Substitutions in a nanobody against a transcobalamin-like domain

The starting design is a nanobody modelled against a transcobalamin-like C-terminal domain-containing protein from Bacillaceae. Its three binding loops, CDR1 to CDR3, lie across the target's strands, loops and C-terminal tail.

Target sequence: MKKFNWIFLLLTLSMFIVGCQANDQTSNTNGTVTITISENKQEEIIATKEIELNDETNLMTLMEENFDIVVEGDGFITAIEGEEQVPDNNLYWMYTVNGEQANVGASDFELSPNDKVNFDLQEVSY

Starting nanobody: EVQLVESGGGTVQPGGSLRLSCEVSGTISALLIMGWDRQAPGKQRELVATIVLYSYKKYADSVKGRFAISRDKDKNTVYLEMNNLKPEDTAVYYCDVLYVPRDTGERRTSWGQGTQVTVSS

This is the structural model for those sequences.
């Protein structure tokens, strides 16, 4: 069912993903995306994974399948890889797609091949 | 510079409902926080509700379960659905935003001029 979830933590070196990414042998060319988890405006990288879409393009679904996340009632992510946001300290999980701040929640975002997603735990306050 | 246009205020009886809207326009690359404050006569301005980023929502204790904040995913618009309104909800309600302008990339705040909500029998 899910055969592509075990991409190693050093996935910024996509050359270590042996022979399977962007491979057309599956007949459905879904491509790959890169998802990076970081903290403090990308000063600390927690994980980077190159993930095959395999007909799944919903960002929330890919996050649930590939990372340890906690999602609360309205479908927003409150923790990634054990790092919990702290709203009382104005620390939130934000994400960008191709360097642009997302304007929708992850459950409402559909990825395209070669998209680069970054989830970053950072301070957001007035 | 951004403009905030608030609407939806008015007078209702206790137990009534209102829906406030705030449309944000301008050259914006991101809206990070959208929210509502209120100020009753003779009182300090207080937080009512905020929505951070896409869906994280925070409410004042006095409005939890009665008010709902939401954001239109296709527009720069925030809403406040106010249900089971009480006389103590009478106030001027202000829309506030934290945004990123397209030209500078520096986070900035802005607020509206307010809309009156009056709850009286």
């Amino acid at each position: 069912m899910k055969k592509f979830n075990w991409i190693f933590l050093l996935l910024t070196l996509s050359m270590f993903i042996v022979g399977c990414q962007a491979n057309d042998q599956t007949s459905n060319t879904n491509g790959t995306v890169t998802i990076t988890i970081s903290e403090n405006k990308q000063e600390e990288i927690i994980a980077t994974k190159e993930i095959e879409l395999n007909d799944e393009t919903n960002l929330m679904t890919l996050m649930e399948e590939n990372f340890d996340i906690v999602v609360e009632g309205d479908g927003f992510i409150t923790a990634i890889e054990g790092e919990e946001q702290v709203p009382d300290n104005n620390l939130y999980w934000m994400y960008t797609v191709n360097g642009e701040q997302a304007n929708v929640g992850a459950s409402d975002f559909e990825l395209s091949p070669n998209d680069k997603v970054n989830f970053d735990l950072q301070e957001v306050s007035y | 510079e951004v403009q905030l246009v608030e609407s939806g205020g008015g007078t209702v009886q206790p137990g009534g409902s209102l829906r406030l809207s705030c449309e944000v326009s301008g050259t914006i690359s991101a809206l990070l926080i959208m929210g509502w404050d209120r100020q009753a006569p003779g009182k300090q301005r207080e937080l009512v509700a905020t929505i951070v980023l896409y869906s994280y929502k925070k409410y004042a204790d006095s409005v939890k379960g009665r008010f709902a904040i939401s954001r239109d995913k296709d527009k720069n618009t925030v809403y406040l659905e106010m249900n089971n309104l009480k006389p103590e909800d009478t106030a001027v309600y202000y829309c506030d935003v934290l945004y990123v302008p397209r030209d500078t990339g520096e986070r900035r705040t802005s607020w509206g001029q307010g809309t009156q909500v009056t709850v009286s029998s």

Numbering is sequential along each chain, without an antibody scheme. CDR1 rests on the target's Gln101 and tail, and CDR3 also meets the tail, which ends at Tyr126. CDR2 covers the target's Phe76, Tyr92 and Met94 and reaches the loop around Val104. All structures and binding outcomes here come from a prediction model, not from measurement.

Step 1. In the nanobody, Tyr54 of CDR2 lies along target residues Ala102 to Val104, hydrogen bonding to the Ala102 backbone, while Leu98 of CDR3 touches the target's Ser125 and Tyr126. What happens with leucine in place of Tyr54 and asparagine in place of Leu98?

Prediction: Computed binding is about level, and the starting design remains the running best. Leu54 keeps only target Val104, and Asn98 grazes the tail. New contacts by the nanobody's Val52 and Leu53 may offset the losses.

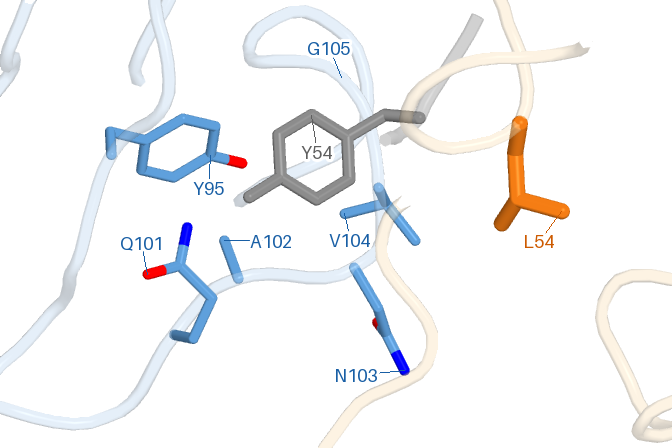
Leucine (orange) in place of Tyr54 (gray), with target residues including Ala102 to Val104 in blue. In every panel, a dashed line is a polar contact in that particular model; a bond that most other predictions lack is treated as absent in the text.

Step 2. Leu31 of CDR1 has no lasting contact with the target. What does isoleucine in its place do?

Prediction: It is expected to help, and joins the running best. Ile31 makes no steady contact either, so the effect is probably indirect. Elsewhere, nanobody Lys58 gains a hydrogen bond to target Asn90, and nanobody Val100 meets target Gln101.

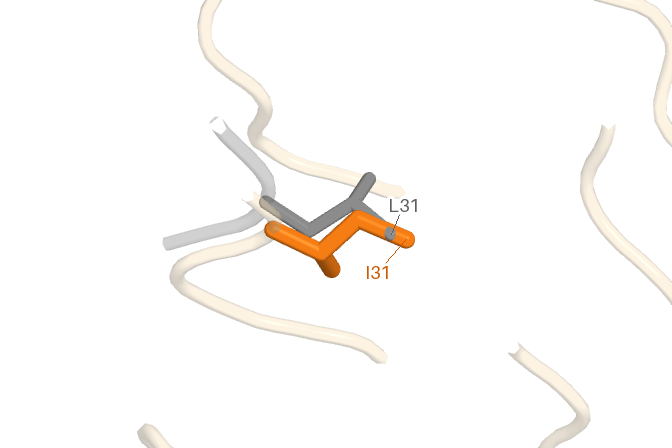
Isoleucine in place of Leu31, with no target residue near enough to draw.

Step 3. Leu32 of CDR1 touches the target's Gln101 and Val124, and Ser55 of CDR2 touches its Phe76. What about glutamine in place of Leu32 and alanine in place of Ser55?

Prediction: The pair comes out ahead, and both are carried forward. Gln32 lies against target Met94 and hydrogen bonds to Gln101 and the Ala102 backbone. Ala55 forms a backbone-to-backbone hydrogen bond with target Asp74. The added bonds may explain the gain, though neither substitution can be credited alone.

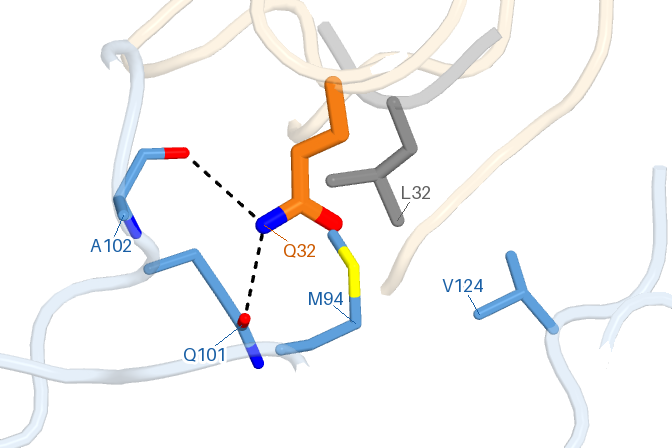
Glutamine in place of Leu32, with target Met94, Gln101, Ala102 and Val124.

Step 4. Nanobody Gln32 bonds to target Gln101 and Ala102, and Ala55 to target Asp74. How do asparagine in place of Gln32 and tryptophan in place of Ala55 fare?

Prediction: Computed binding drops sharply. Asn32 keeps the Gln101 bond but loses target Met94 and Ala102, while Trp55 touches target Phe76 without the Asp74 bond. Shorter reach, added bulk or both could be responsible.

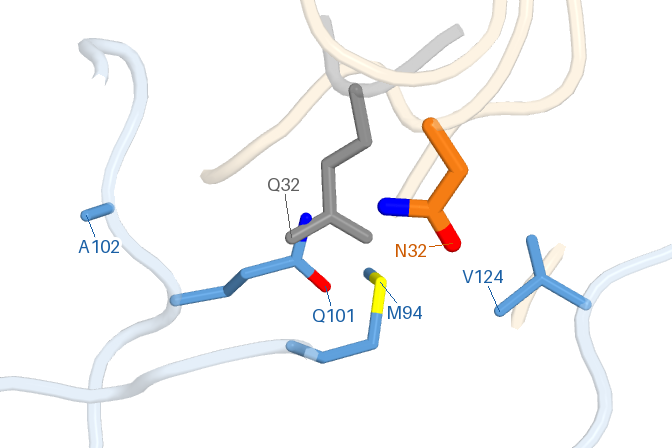
Asparagine in place of Gln32, with target Met94, Gln101, Ala102 and Val124.

Step 5. Leu53 of CDR2 nestles among the target's Phe76, Met94 and Ala102 to Val104. What follows from methionine in its place?

Prediction: The design is predicted to bind far worse. Met53 retains only target Met94, suggesting that a flexible, unbranched chain fills this site poorly despite being hydrophobic.

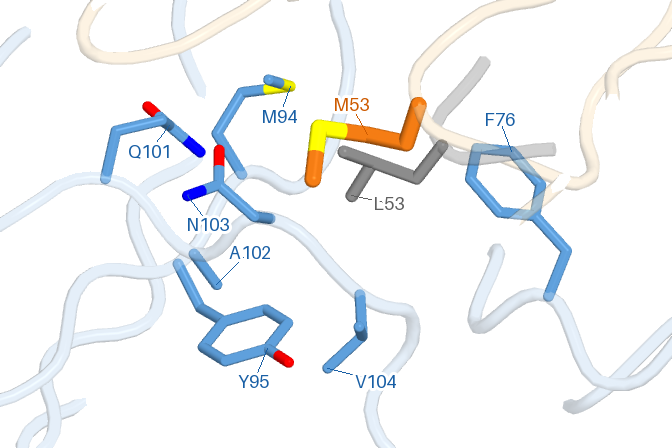
Methionine in place of Leu53, with target Phe76, Met94 and Gln101 to Val104.

Step 6. Gly35 of CDR1 hydrogen bonds through its backbone to target Tyr126. What does isoleucine in its place do?

Prediction: It is expected to hurt greatly. Ile35 touches Tyr126 without that bond, and nanobody Leu53 loses target Ala102 and Asn103. A side chain here may crowd the tail.

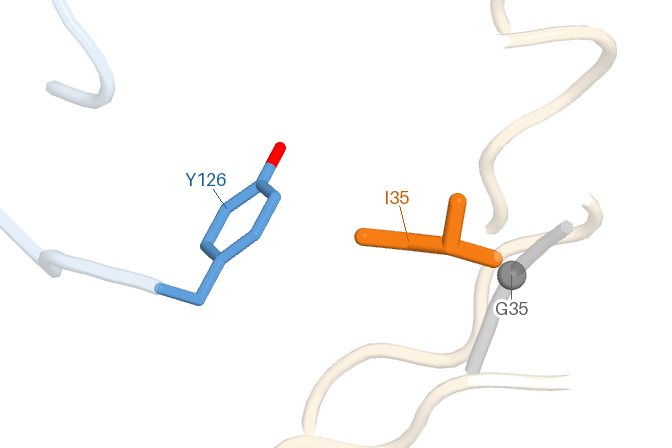
Isoleucine in place of Gly35, with target Tyr126.

Step 7. In the running best, nanobody Tyr54 touches only target Val104. What about asparagine in its place?

Prediction: Computed binding goes up by a large margin, making this the running best. Asn54 keeps Val104 and hydrogen bonds to the target's Asp108 and Gly105 backbone, while framework Arg71 bonds to the backbone of target Asn103. A small amide seems to match this loop's polar groups better than a ring does.

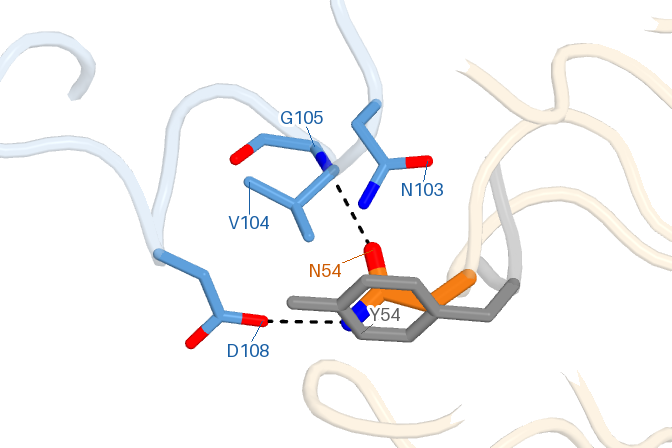
Asparagine in place of Tyr54, with target Asn103, Val104, Gly105 and Asp108.

Step 8. Tyr56 of CDR2 sits against the target's Phe76, Thr78, Pro87 and Tyr92. How does phenylalanine in its place fare?

Prediction: It comes out far behind. Phe56 keeps Pro87 and Tyr92 but loses Phe76 and Thr78. Only a hydroxyl is removed, so that group may help seat the ring.

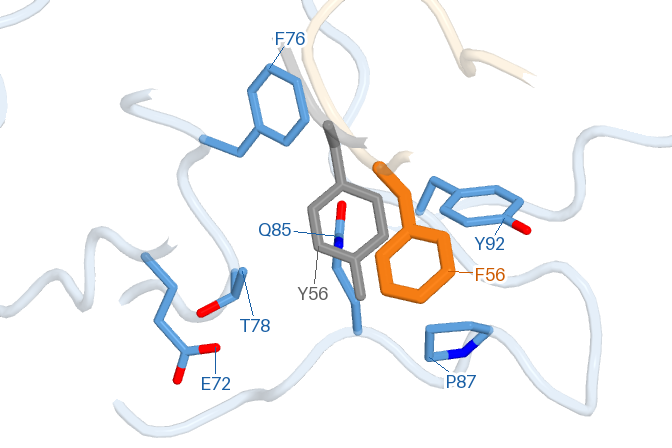
Phenylalanine in place of Tyr56, with target Phe76, Thr78, Pro87 and Tyr92.

Step 9. Val100 of CDR3 rests on target Gln101. What happens with phenylalanine in its place?

Prediction: Computed binding goes down. Phe100 still touches Gln101, but nanobody Gln32 no longer nestles against that residue, so the ring may disturb CDR1.

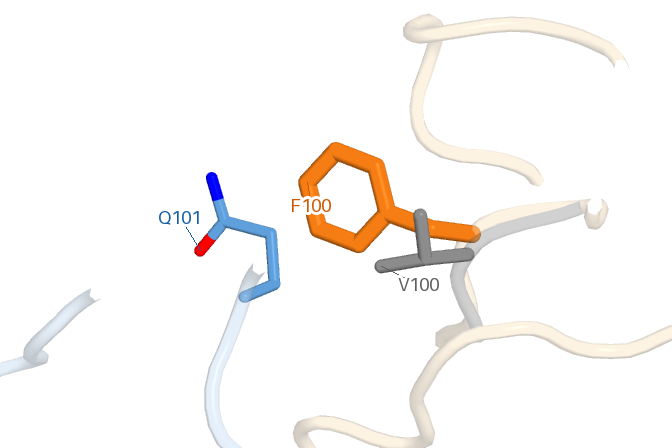
Phenylalanine in place of Val100, with target Gln101.

Step 10. Nanobody Leu53 now contacts the target's Phe76, Met94 and Ala102 to Gly105. What does arginine in its place do?

Prediction: It is expected to hurt badly. Arg53 reaches target Tyr95 but loses Phe76 and Gly105, and nanobody Ala55 loses its bond to target Asp74. A long, charged chain probably fits this largely nonpolar site poorly.

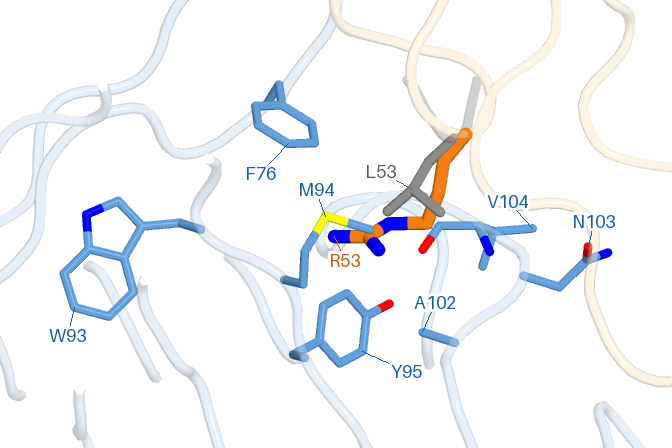
Arginine in place of Leu53, with target Phe76, Met94, Tyr95 and Ala102 to Val104.

Step 11. Thr109 of CDR3 only brushes target Ser125. What about glutamate in its place?

Prediction: The design is predicted to bind worse, although Glu109 gains contact with target Tyr126. The contacts do not explain the decline.

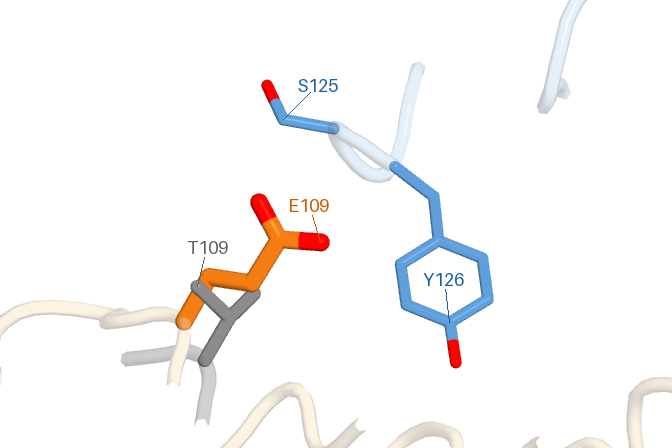
Glutamate in place of Thr109, with target Ser125 and Tyr126.

Step 12. Nanobody Gln32 engages target Met94 and Gln101, while Asn54 bonds to target Gly105 and Asp108. What follows from asparagine in place of Gln32 and lysine in place of Asn54?

Prediction: Computed binding falls steeply. Asn32 keeps Met94 but trades Gln101 for the target's Ala102 backbone, and Lys54 merely grazes target Val104. The lost hydrogen bonds are a likely cause, though each substitution's share is unknown.

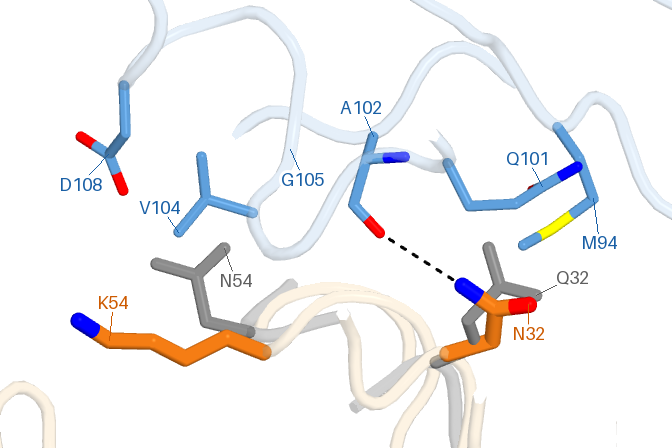
Asparagine in place of Gln32 and lysine in place of Asn54, with target Met94, Gln101, Gly105 and Asp108.

Step 13. Nanobody Leu53 spans from target Phe76 and Met94 to the Ala102 to Gly105 loop. How does valine in its place fare?

Prediction: It comes out far behind. Val53 gains a backbone hydrogen bond with Gly105 but loses Phe76 and Ala102, and nanobody Asn54 loses its own Gly105 bond. Valine appears too short to bridge the site.

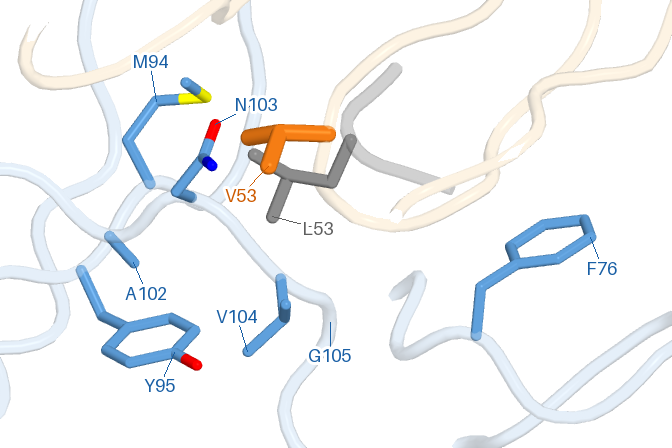
Valine in place of Leu53, with target Phe76, Met94 and Ala102 to Gly105.

Step 14. In that same site between target Phe76, Met94 and the loop, what does isoleucine in place of Leu53 do?

Prediction: Much weaker binding is expected. Ile53 scarcely reaches Met94, and nanobody Ile31 loses a backbone bond to target Asn103. Leucine and isoleucine are equal in size, so where the chain branches probably matters.

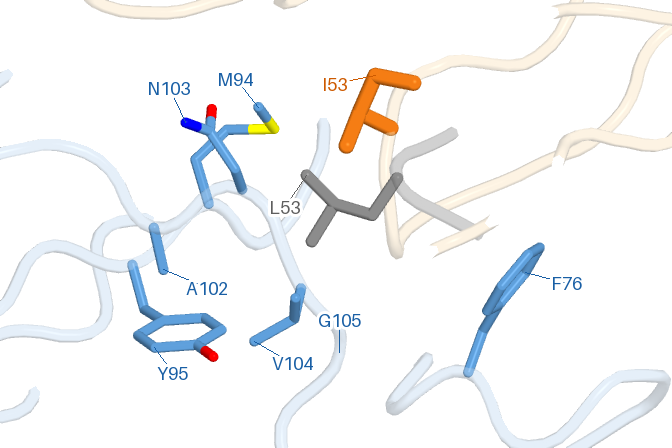
Isoleucine in place of Leu53, with target Phe76, Met94 and Ala102 to Gly105.

Step 15. Nanobody Gln32 contacts target Met94 and Gln101, and Lys57 of CDR2 forms a salt bridge with target Asp74. What about serine in place of Gln32 and glutamine in place of Lys57?

Prediction: Computed binding goes far down. Both new residues only skim those partners. Serine probably lacks the reach and glutamine lacks the charge, but their effects cannot be separated here.

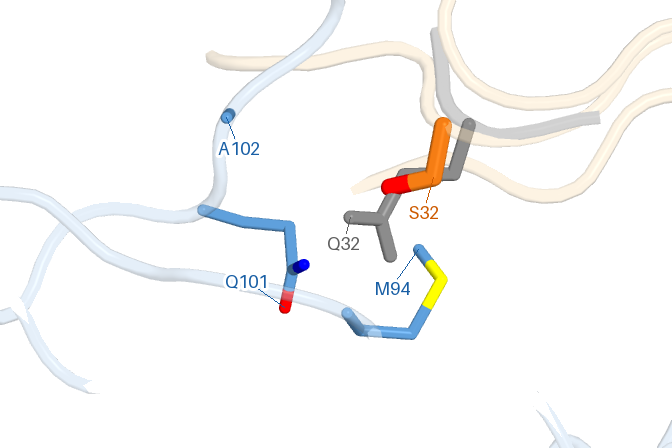
Serine in place of Gln32, with target Met94, Gln101 and Ala102.

Step 16. In CDR3, Val97 grazes target Tyr126 and Leu98 lies against target Val124 and Tyr126. What happens with tyrosine in place of Val97 and valine in place of Leu98?

Prediction: The pair comes out far behind, and the nanobody shifts on the target. Tyr97 makes no steady contact, and Val98 keeps only Tyr126. Either substitution may unsettle the fit around the tail.

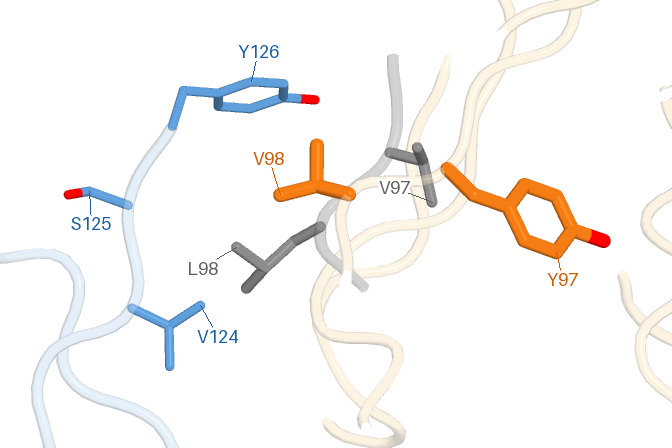
Tyrosine in place of Val97 and valine in place of Leu98, with target Val124 to Tyr126.

Step 17. Nanobody Lys57 pairs with the negative charge of target Asp74. How does asparagine in place of Lys57 fare?

Prediction: It is expected to hurt severely. Asn57 hardly reaches the target's Asp74 or Phe76. With no other substitution involved, this suggests that the salt bridge matters.

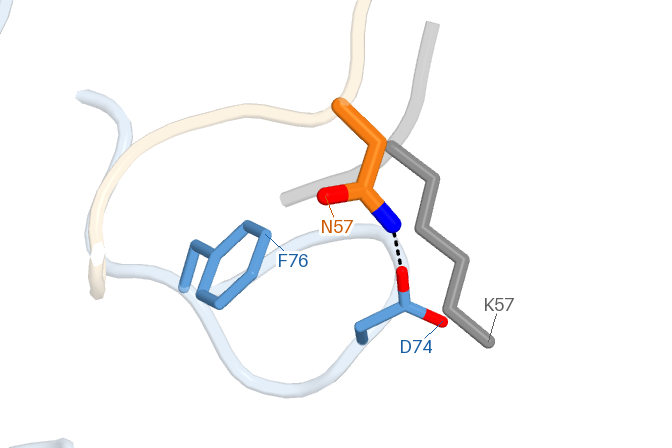
Asparagine in place of Lys57, with target Asp74 and Phe76.

Step 18. Nanobody Leu98 rests on target Val124 and Tyr126. What does arginine in its place do?

Prediction: The design is predicted to bind far worse. Arg98 keeps only Tyr126, the nanobody moves, and CDR1 loses contacts with target Asn103. Polar asparagine is tolerated here in step 1, in a different background, so arginine's length or charge is the likelier problem.

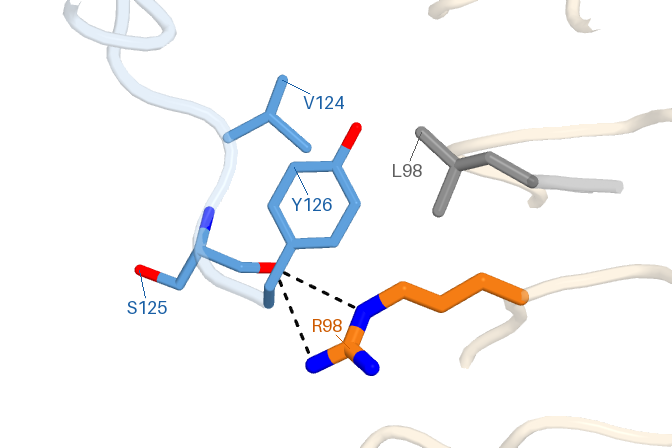
Arginine in place of Leu98, with target Val124 to Tyr126.

The overall best is the design from step 7, with isoleucine in place of Leu31, glutamine in place of Leu32, asparagine in place of Tyr54 and alanine in place of Ser55. It is predicted to bind far better than the start, and its interface is modelled with confidence.

Final nanobody: EVQLVESGGGTVQPGGSLRLSCEVSGTISAIQIMGWDRQAPGKQRELVATIVLNAYKKYADSVKGRFAISRDKDKNTVYLEMNNLKPEDTAVYYCDVLYVPRDTGERRTSWGQGTQVTVSS

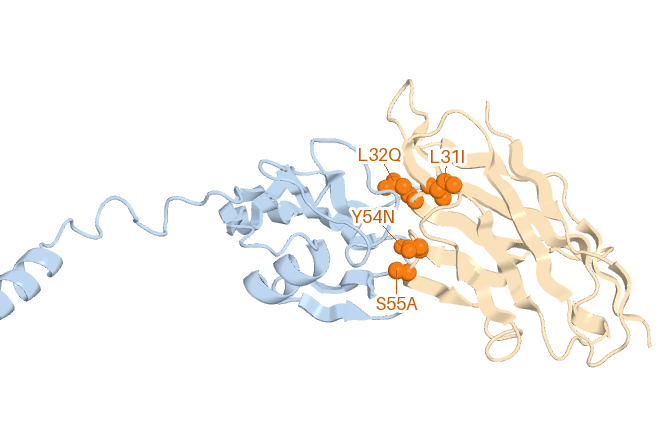
The final complex, with the target pale blue, the nanobody pale orange and side chains that differ from the start as orange spheres.

The predictions favor a binder anchored by CDR2. Position 53 calls for leucine, whose shape appears to bridge the target's Phe76, Met94 and Ala102 to Gly105 loop. Beside it, they favor asparagine at 54 for hydrogen bonds to target Gly105 and Asp108, tyrosine at 56 against target Phe76 and Tyr92, and positively charged lysine at 57 opposite target Asp74. Glutamine at 32, reaching target Gln101, and small alanine at 55 are favored as a pair, while isoleucine at 31 seems to help indirectly.

The predictions argue against replacing the binder's Leu53 even with similar hydrophobic residues, removing the hydroxyl at 56 or giving up the charge at 57. They also disfavor added bulk at 35 or 100, and arginine at 98 or glutamate at 109 beside the target's tail.